Target: an AsnC family transcriptional regulator from Rhizobium fredii.

Target sequence: MKPIFVQLQCAPGRTYEVADEIYRKEIVSEMYSTSGDYDLLLKIYVEEGQDIGKFINDNIASVPGISRSLTTLTFNAF

Starting nanobody, numbered sequentially along its chain: QVQLVETGGGLVQAGGSLRLSCAASGNISSFNSMGWYRQAPGKQRELVAAIYNSGRTKYADSVQGRFTISRDNAKNAVYLQMNSLTPEDTAVYFCNALSYDRRTGILISDYWGQGTQVTVSS

Predicted complex (target, then binder):
């Protein structure tokens, strides 16, 4: 399994509820609030061969209160 | 120190109803969400229903329209009304609470009950 990272920008005042809903899906290894253009950073372990686009659409993009998302794939850990 | 205690589980015939209750003892922050999870033998635990601090609710697709989550903030309690039960609803049901610091919004704790068995016979 390898991690992917997802950054979420949330609608004003909606960050905590977005985080709560995602937390309850039990899919995220780590979740942080962040400064800058995004409000949340997620670390998610995915299985080899998993359709990452479908996973994000079904589990993340569907959550109300997200205005923007950015998914970063990883190749190697050093 | 917070403990969650589930009640209301048991054996019911298919098509029947049950109401689960969960009460939090101790000092839980009023900035919280509560929910019900279930786990059938050999399966992963799944979210059944949640009620967020805003009062918004969310349900698993498999229970939408049959189950209703509600809460009583004065009692720090959450309820799950389960109607039109089928054998596929047989599981241990767990109460959960996510408690946040009111000023910072940081998660203080993720509390779990010990679970209550629900068995739906055909």
């Amino acid at each position: 399994m390898k991690p992917i990272f997802v950054q979420l920008q949330c609608a004003p005042g909606r960050t905590y509820e977005v985080a709560d809903e995602i937390y309850r899906k039990e899919i995220v290894s780590e979740m942080y609030s962040t400064s800058g253009d995004y409000d949340l950073l997620l670390k998610i372990y995915v299985e080899e061969g998993q359709d990452i686009g479908k996973f994000i659409n079904d589990n993340i993009a569907s959550v109300p209160g997200i205005s923007r998302s950015l998914t970063t794939l990883t190749f190697n850990a050093f | 120190q917070v403990q969650l205690v589930e009640t209301g589980g048991g054996l019911v015939q298919a098509g029947g109803s049950l109401r689960l209750s969960c009460a939090a003892s101790g000092n839980i922050s009023s900035f919280n969400s509560m929910g019900w999870y279930r786990q059938a033998p050999g399966k992963q635990r799944e979210l059944v229903a949640a009620i967020y601090n805003s009062g918004r609710t969310k349900y698993a697709d498999s229970v939408q329209g049959r189950f209703t989550i509600s809460r009583d903030n004065a009692k720090n309690a959450v309820y799950l009304q389960m109607n039109s039960l089928t054998p596929e609803d047989t599981a241990v049901y767990f109460c959960n609470a996510l408690s946040y610091d009111r000023r910072t919004g940081i998660l203080i704790s993720d509390y779990w009950g010990q679970g209550t068995q629900v068995t739906v016979s055909s």

All structures and binding outcomes here are computed predictions, with no measurements behind them.

## Trial 1

Replacing binder Ser33 with Tyr (CDR1) and Asn96 with Lys (CDR3) gave a large predicted loss. Both original residues had hydrogen-bonded to target Arg24, and Ser33 also to target Asp20. The variant could not be placed reliably, perhaps because tyrosine crowded the site or lysine repelled the arginine.

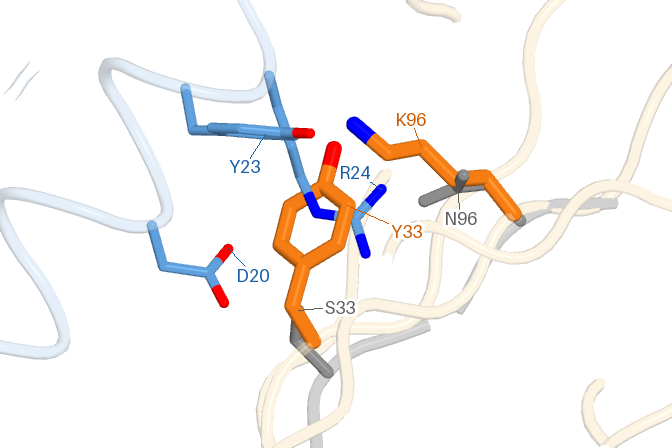
Ser33 to Tyr and Asn96 to Lys, overlaid on the earlier pose, with old side chains gray, new ones orange, and target Asp20, Tyr23 and Arg24 blue. The close-ups each come from a single predicted structure, whose polar contacts are dashed; the text counts only contacts that most of the models share.

## Trial 2

With binder Tyr52 to Leu (CDR2) and Asp110 to Thr (CDR3), predicted affinity was lower. Leucine kept the packing against target Glu17 and Asp20 but not Glu21, while threonine preserved the contacts with target Tyr23. Hydrogen bonds from binder Tyr37 to target Arg24 and binder Ser54 to target Glu17 also disappeared, possibly outweighing new packing by binder Ile106.

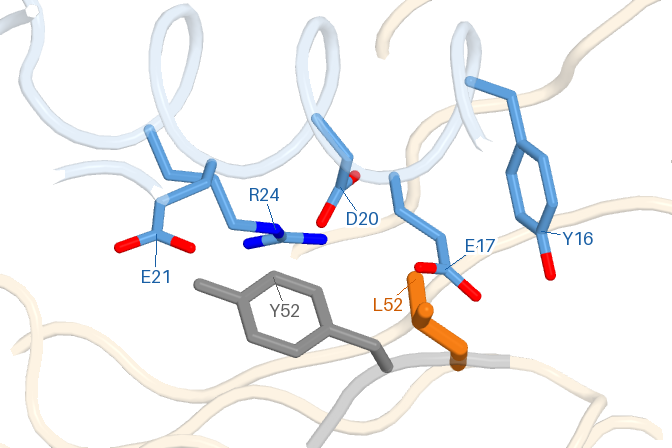
Tyr52 to Leu beside target Glu17, Asp20 and Glu21.

## Trial 3

Binder Ser54 to Asn, in CDR2, was predicted to bind worse. Serine had hydrogen-bonded to target Glu17, whereas asparagine only grazed it, suggesting that the short hydroxyl better suited this carboxylate. Binder Tyr52 also lost its packing with that glutamate.

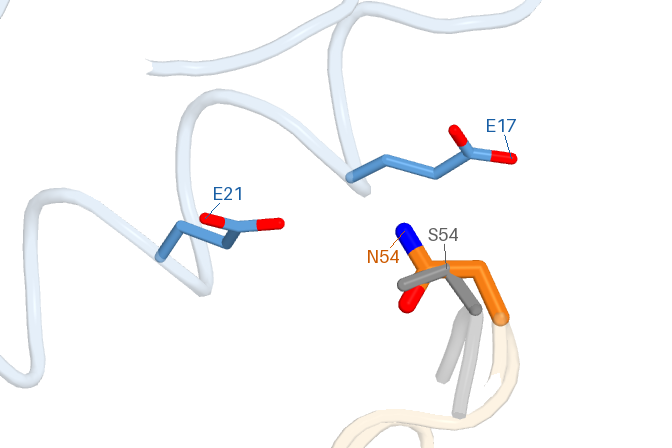
Ser54 to Asn near target Glu17 and Glu21, with the old binder overlaid on the new pose.

## Trial 4

The calculation strongly disfavored binder Gly35 to Gln (CDR1) with Ser54 to Gly, and found no dependable pose. Gly35 had sat at the edge of target Arg24, where glutamine may not have fitted. Glycine at binder position 54 also removed the hydroxyl that had bonded to target Glu17.

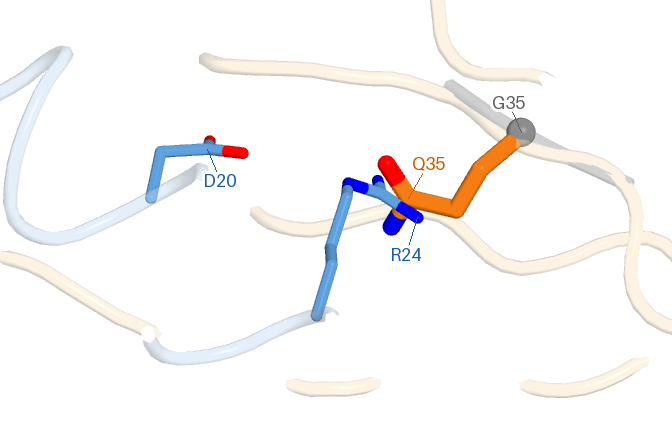
Gly35 to Gln, overlaid on the earlier pose near target Asp20 and Arg24.

## Trial 5

Binder Ser33 to Gly with Asp110 to Phe was expected to reduce affinity sharply. The binding mode became uncertain. Neither new side chain could supply the old hydrogen bonds, from position 33 to target Asp20 and Arg24 or from position 110 to target Tyr23, so either replacement might have been responsible.

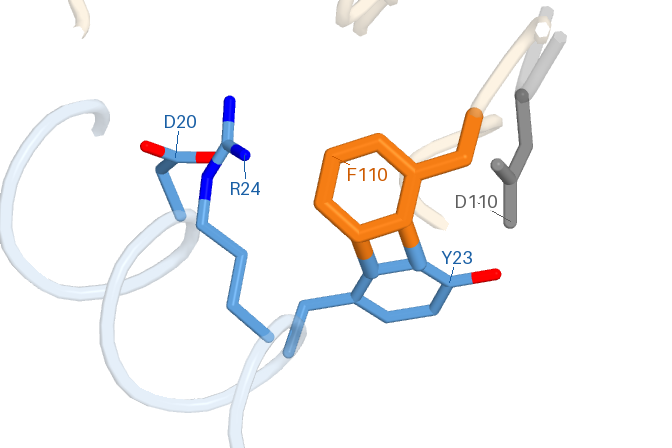
Asp110 to Phe with target Asp20, Tyr23 and Arg24.

## Trial 6

On its own, binder Tyr52 to Arg was predicted to bind far worse. The ring had rested against target Glu17, Asp20 and Glu21. Arginine would seem to complement those acids, yet no convincing pose emerged in this background, and the contacts did not explain why.

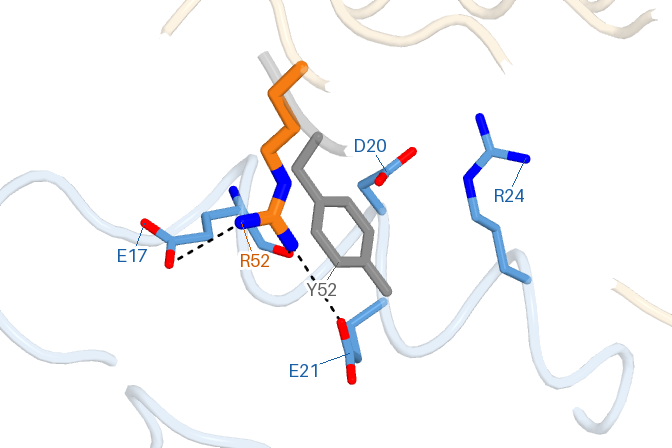
Tyr52 to Arg near target Glu17, Asp20, Glu21 and Arg24.

## Trial 7

A large predicted loss followed binder Leu98 to Tyr, in CDR3. Leucine had nestled against target Tyr23 and Arg24. The variant had no trustworthy placement, possibly because a longer, rigid ring could not fit that space.

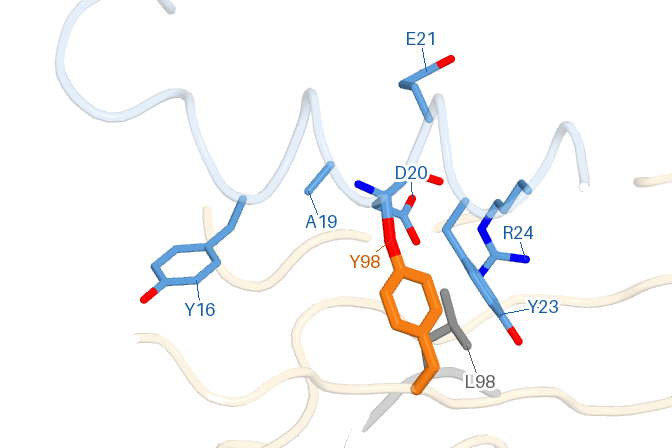
Leu98 to Tyr near target Asp20, Tyr23 and Arg24.

## Trial 8

Three binder CDR2 replacements, Tyr52 to Glu, Arg56 to Leu and Lys58 to Arg, left predicted affinity far lower and the pose unresolved. Arg56 had formed salt bridges with target Glu17 and Glu21, and Lys58 with the latter. Removing a positive charge while adding a negative one probably suited this acidic patch poorly.

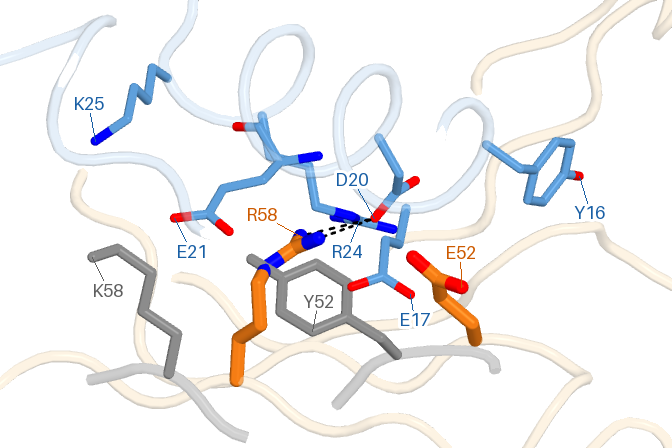
Tyr52 to Glu and Lys58 to Arg near target Glu17, Asp20, Glu21 and Lys25.

## Trial 9

Binder Ile108 to Leu with Asp110 to Gly, both in CDR3, was heavily disfavored by the calculation. No reliable complex was modelled. Ile108 had made no persistent target contact, so removing the side chain that hydrogen-bonded and packed with target Tyr23 was the likelier cause, though untested alone.

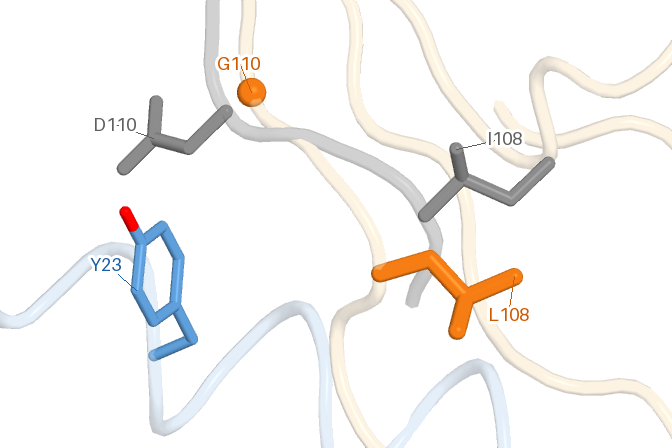
Ile108 to Leu and Asp110 to Gly with target Tyr23.

## Trial 10

Combining binder Ser33 to Arg, Ala97 to Ser (CDR3) and Leu98 to Phe produced a large predicted loss. All three original residues had lain near target Arg24, Ala97 only marginally. The variant's position was indeterminate; added bulk and a like charge beside that arginine were plausible causes.

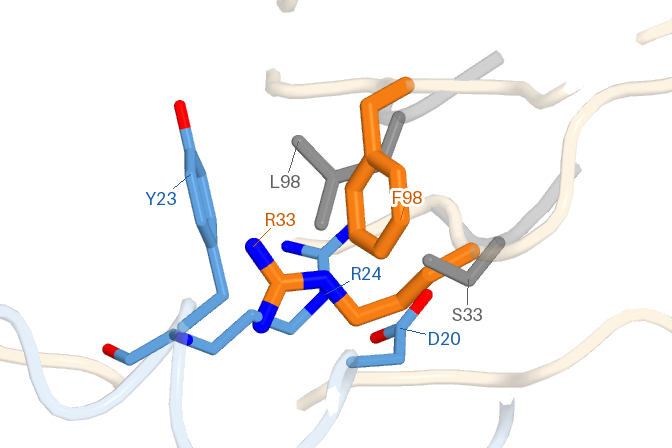
Ser33 to Arg and Leu98 to Phe, overlaid on the earlier pose by target Asp20, Tyr23 and Arg24.

## Trial 11

Binder Leu107 to Arg, in CDR3, was expected to reduce affinity. Leucine had leaned on target Tyr23, while arginine found no lasting partner. Binder Ile108 moved into contact with the ring, apparently without compensating, and binder Phe31 lost contact with target Tyr16.

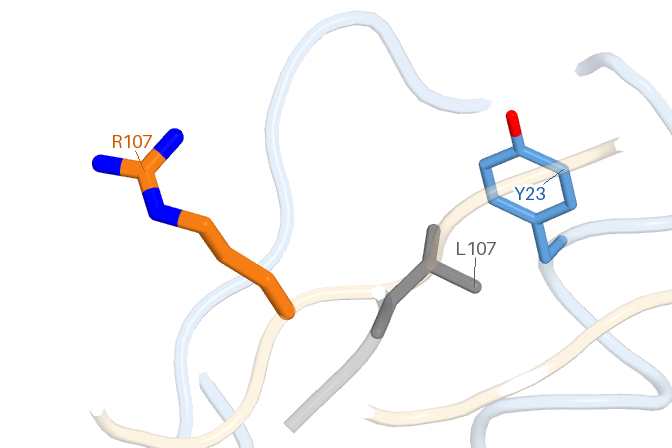
Leu107 to Arg beside target Tyr23.

## Trial 12

Binder Asn96 to Asp with Asp110 to Glu gave a predicted gain and became the baseline. The hydrogen bond from position 96 to target Arg24 became a salt bridge, while Glu110 kept the hydrogen bond and packing with target Tyr23. Binder Tyr52 gained a hydrogen bond to target Asp20, and binder Asn32 took over from Phe31 against target Tyr16. The new charge pair was a plausible explanation, but neither replacement was isolated.

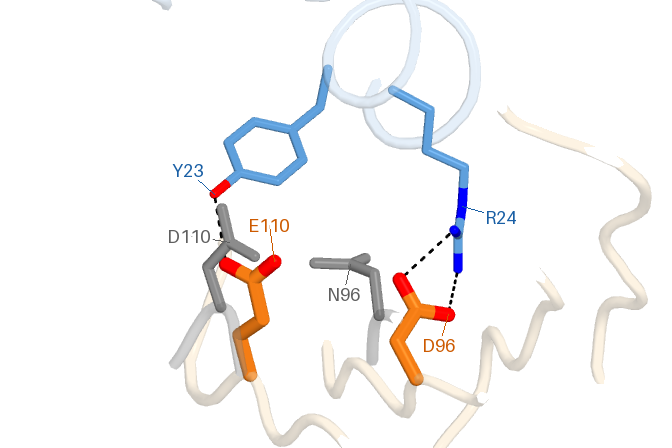
Asn96 to Asp and Asp110 to Glu with target Tyr23 and Arg24.

## Trial 13

Predicted affinity was higher with binder Met34 to Lys, in CDR1, which was carried forward. Both residues merely brushed target Arg24, and the only other change was lost packing between binder Tyr52 and target Tyr16. The contacts did not account for the improvement.

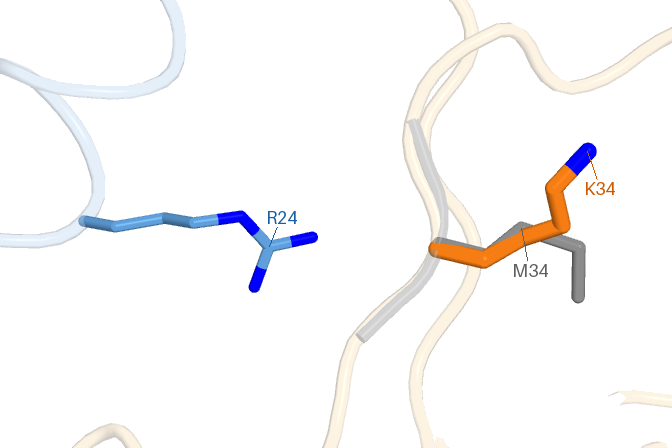
Met34 to Lys near target Arg24.

## Trial 14

The calculation favored binder Tyr52 to Arg, Lys58 to Asn and Leu98 to Ile together, making this the new baseline. Arg52 exchanged a hydrogen bond to target Asp20 for a salt bridge and lay against target Tyr16 and Glu17, although close to the like-charged target Arg24. Asn58 still touched target Glu21, giving up a salt bridge but also an unfavorable approach to target Lys25. Ile98 contacted target Tyr23 and Arg24, where leucine had by then reached only the former.

Arg52 alone had been strongly disfavored in trial 6, so its effect evidently depended on context. Removing the nearby positive charge of binder Lys58, or having binder Asp96 already in place, may have helped accommodate it.

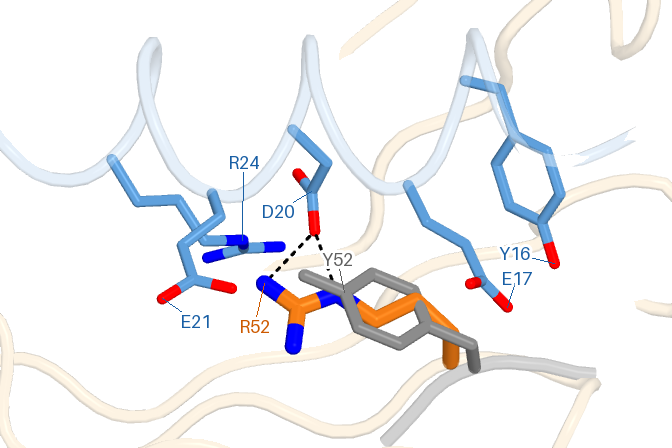
Tyr52 to Arg among target Tyr16, Glu17, Asp20 and Arg24.

## Trial 15

Binder Asp101 to Met, in CDR3, was predicted to bind much worse, with no credible pose. Aspartate had made only glancing contact with target Tyr16, too little to explain the result. It may instead have supported the loop's shape.

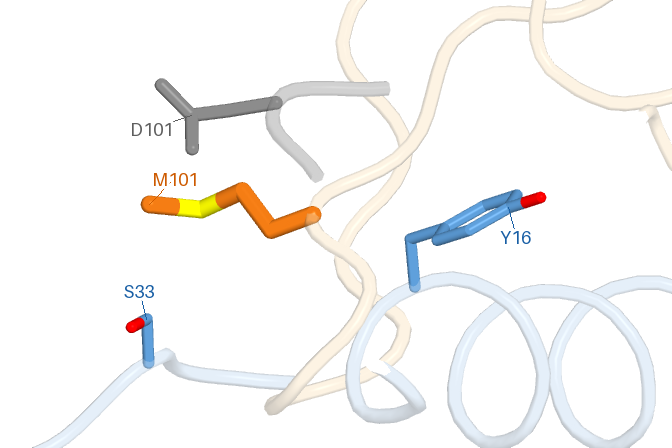
Asp101 to Met, overlaid on the earlier pose near target Tyr16 and Ser33.

## Trial 16

Binder Ser33 to Thr, Gly35 to Thr and Arg52 to Tyr were together expected to reduce affinity greatly. The variant could not be positioned with confidence. Tyrosine could not keep the salt bridge to target Asp20, and the branched threonines may have crowded target Arg24.

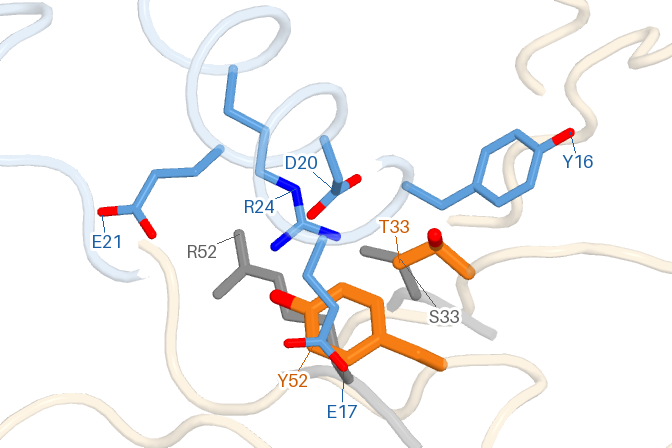
Ser33 to Thr and Arg52 to Tyr near target Glu17, Asp20 and Arg24.

## Trial 17

Binder Gly35 to Thr alone brought a large predicted loss, again without a settled pose. This replacement could therefore have sufficed for the previous result. Glycine had scarcely contacted target Arg24, so its value probably lay in leaving room or preserving the local fold.

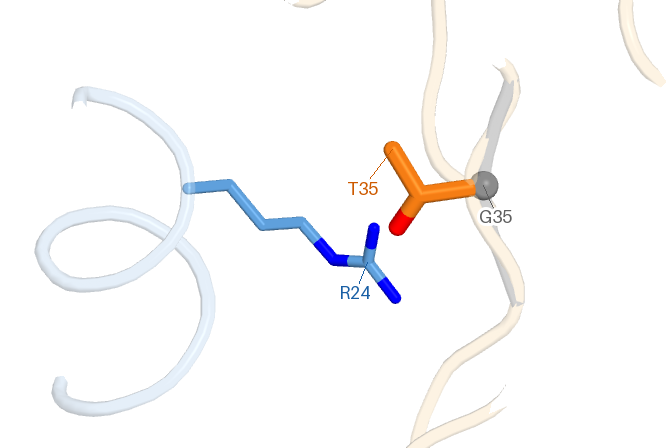
Gly35 to Thr, overlaid on the earlier pose beside target Arg24.

## Trial 18

With binder Ser54 to Asn and Leu107 to Tyr, predicted affinity was far lower. Asparagine again lost the hydrogen bond to target Glu17, and tyrosine did not maintain leucine's packing with target Tyr23. Binder Asn32 and Arg52 also lost contact with target Tyr16, and binder Asn58 with target Glu21, suggesting a wider loosening.

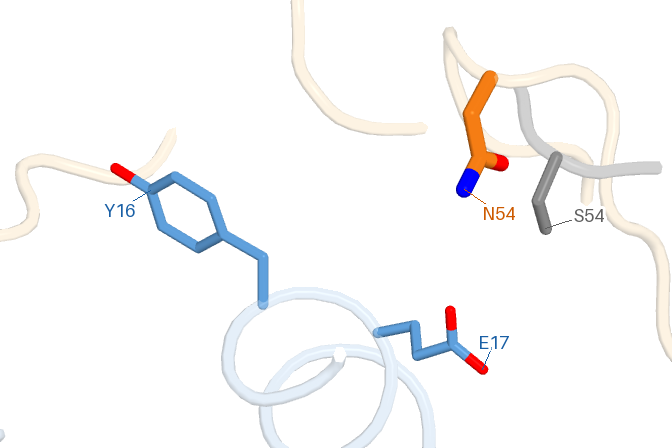
Ser54 to Asn near target Tyr16 and Glu17.

## The final design

The best design came from trial 14 and carried binder Met34 to Lys, Tyr52 to Arg, Lys58 to Asn, Asn96 to Asp, Leu98 to Ile and Asp110 to Glu. It was predicted to bind far better than the start, with a confidently modelled interface.

Final sequence: QVQLVETGGGLVQAGGSLRLSCAASGNISSFNSKGWYRQAPGKQRELVAAIRNSGRTNYADSVQGRFTISRDNAKNAVYLQMNSLTPEDTAVYFCDAISYDRRTGILISEYWGQGTQVTVSS

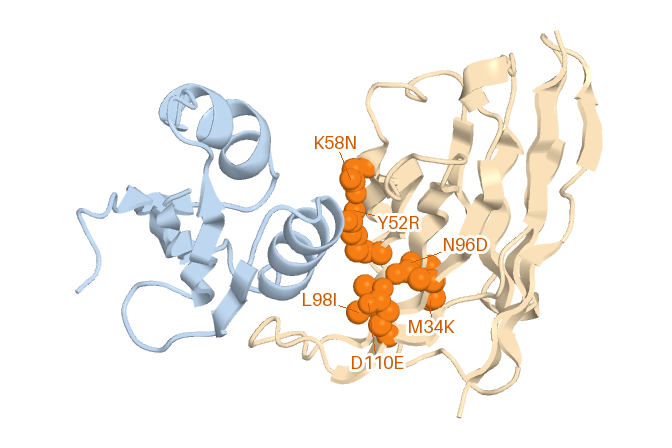
The final complex, with the target pale blue, the binder pale orange and side chains differing from the start as orange spheres.

## What the predictions favored

The interface centered on the target helix spanning Tyr16 to Arg24. Around target Arg24, the predictions favored an acid at binder 96, a small hydroxyl at 33 that also reached target Asp20, glycine at 35 and packing from framework Tyr37. Target Tyr23 was best served by aliphatic residues at binder 98 and 107 and a hydrogen-bonding acid at 110.

The target's acidic residues suited hydrogen-bond donors and positive charges: binder Ser54 and Arg56 for target Glu17, binder Tyr100 and Arg52 for target Asp20, and framework Arg45 for target Glu26. Arg52 was favored only alongside other replacements. The preferences for binder Lys34 and Asp101 remained unexplained.

The calculations argued against enlarging binder Gly35, placing aromatics at 98, or giving up Ser54 or Leu107. On evidence from combined replacements only, they also disfavored changing binder Ser33, losing hydrogen bonding at 110, putting a positive charge at 96, or making CDR2 more acidic.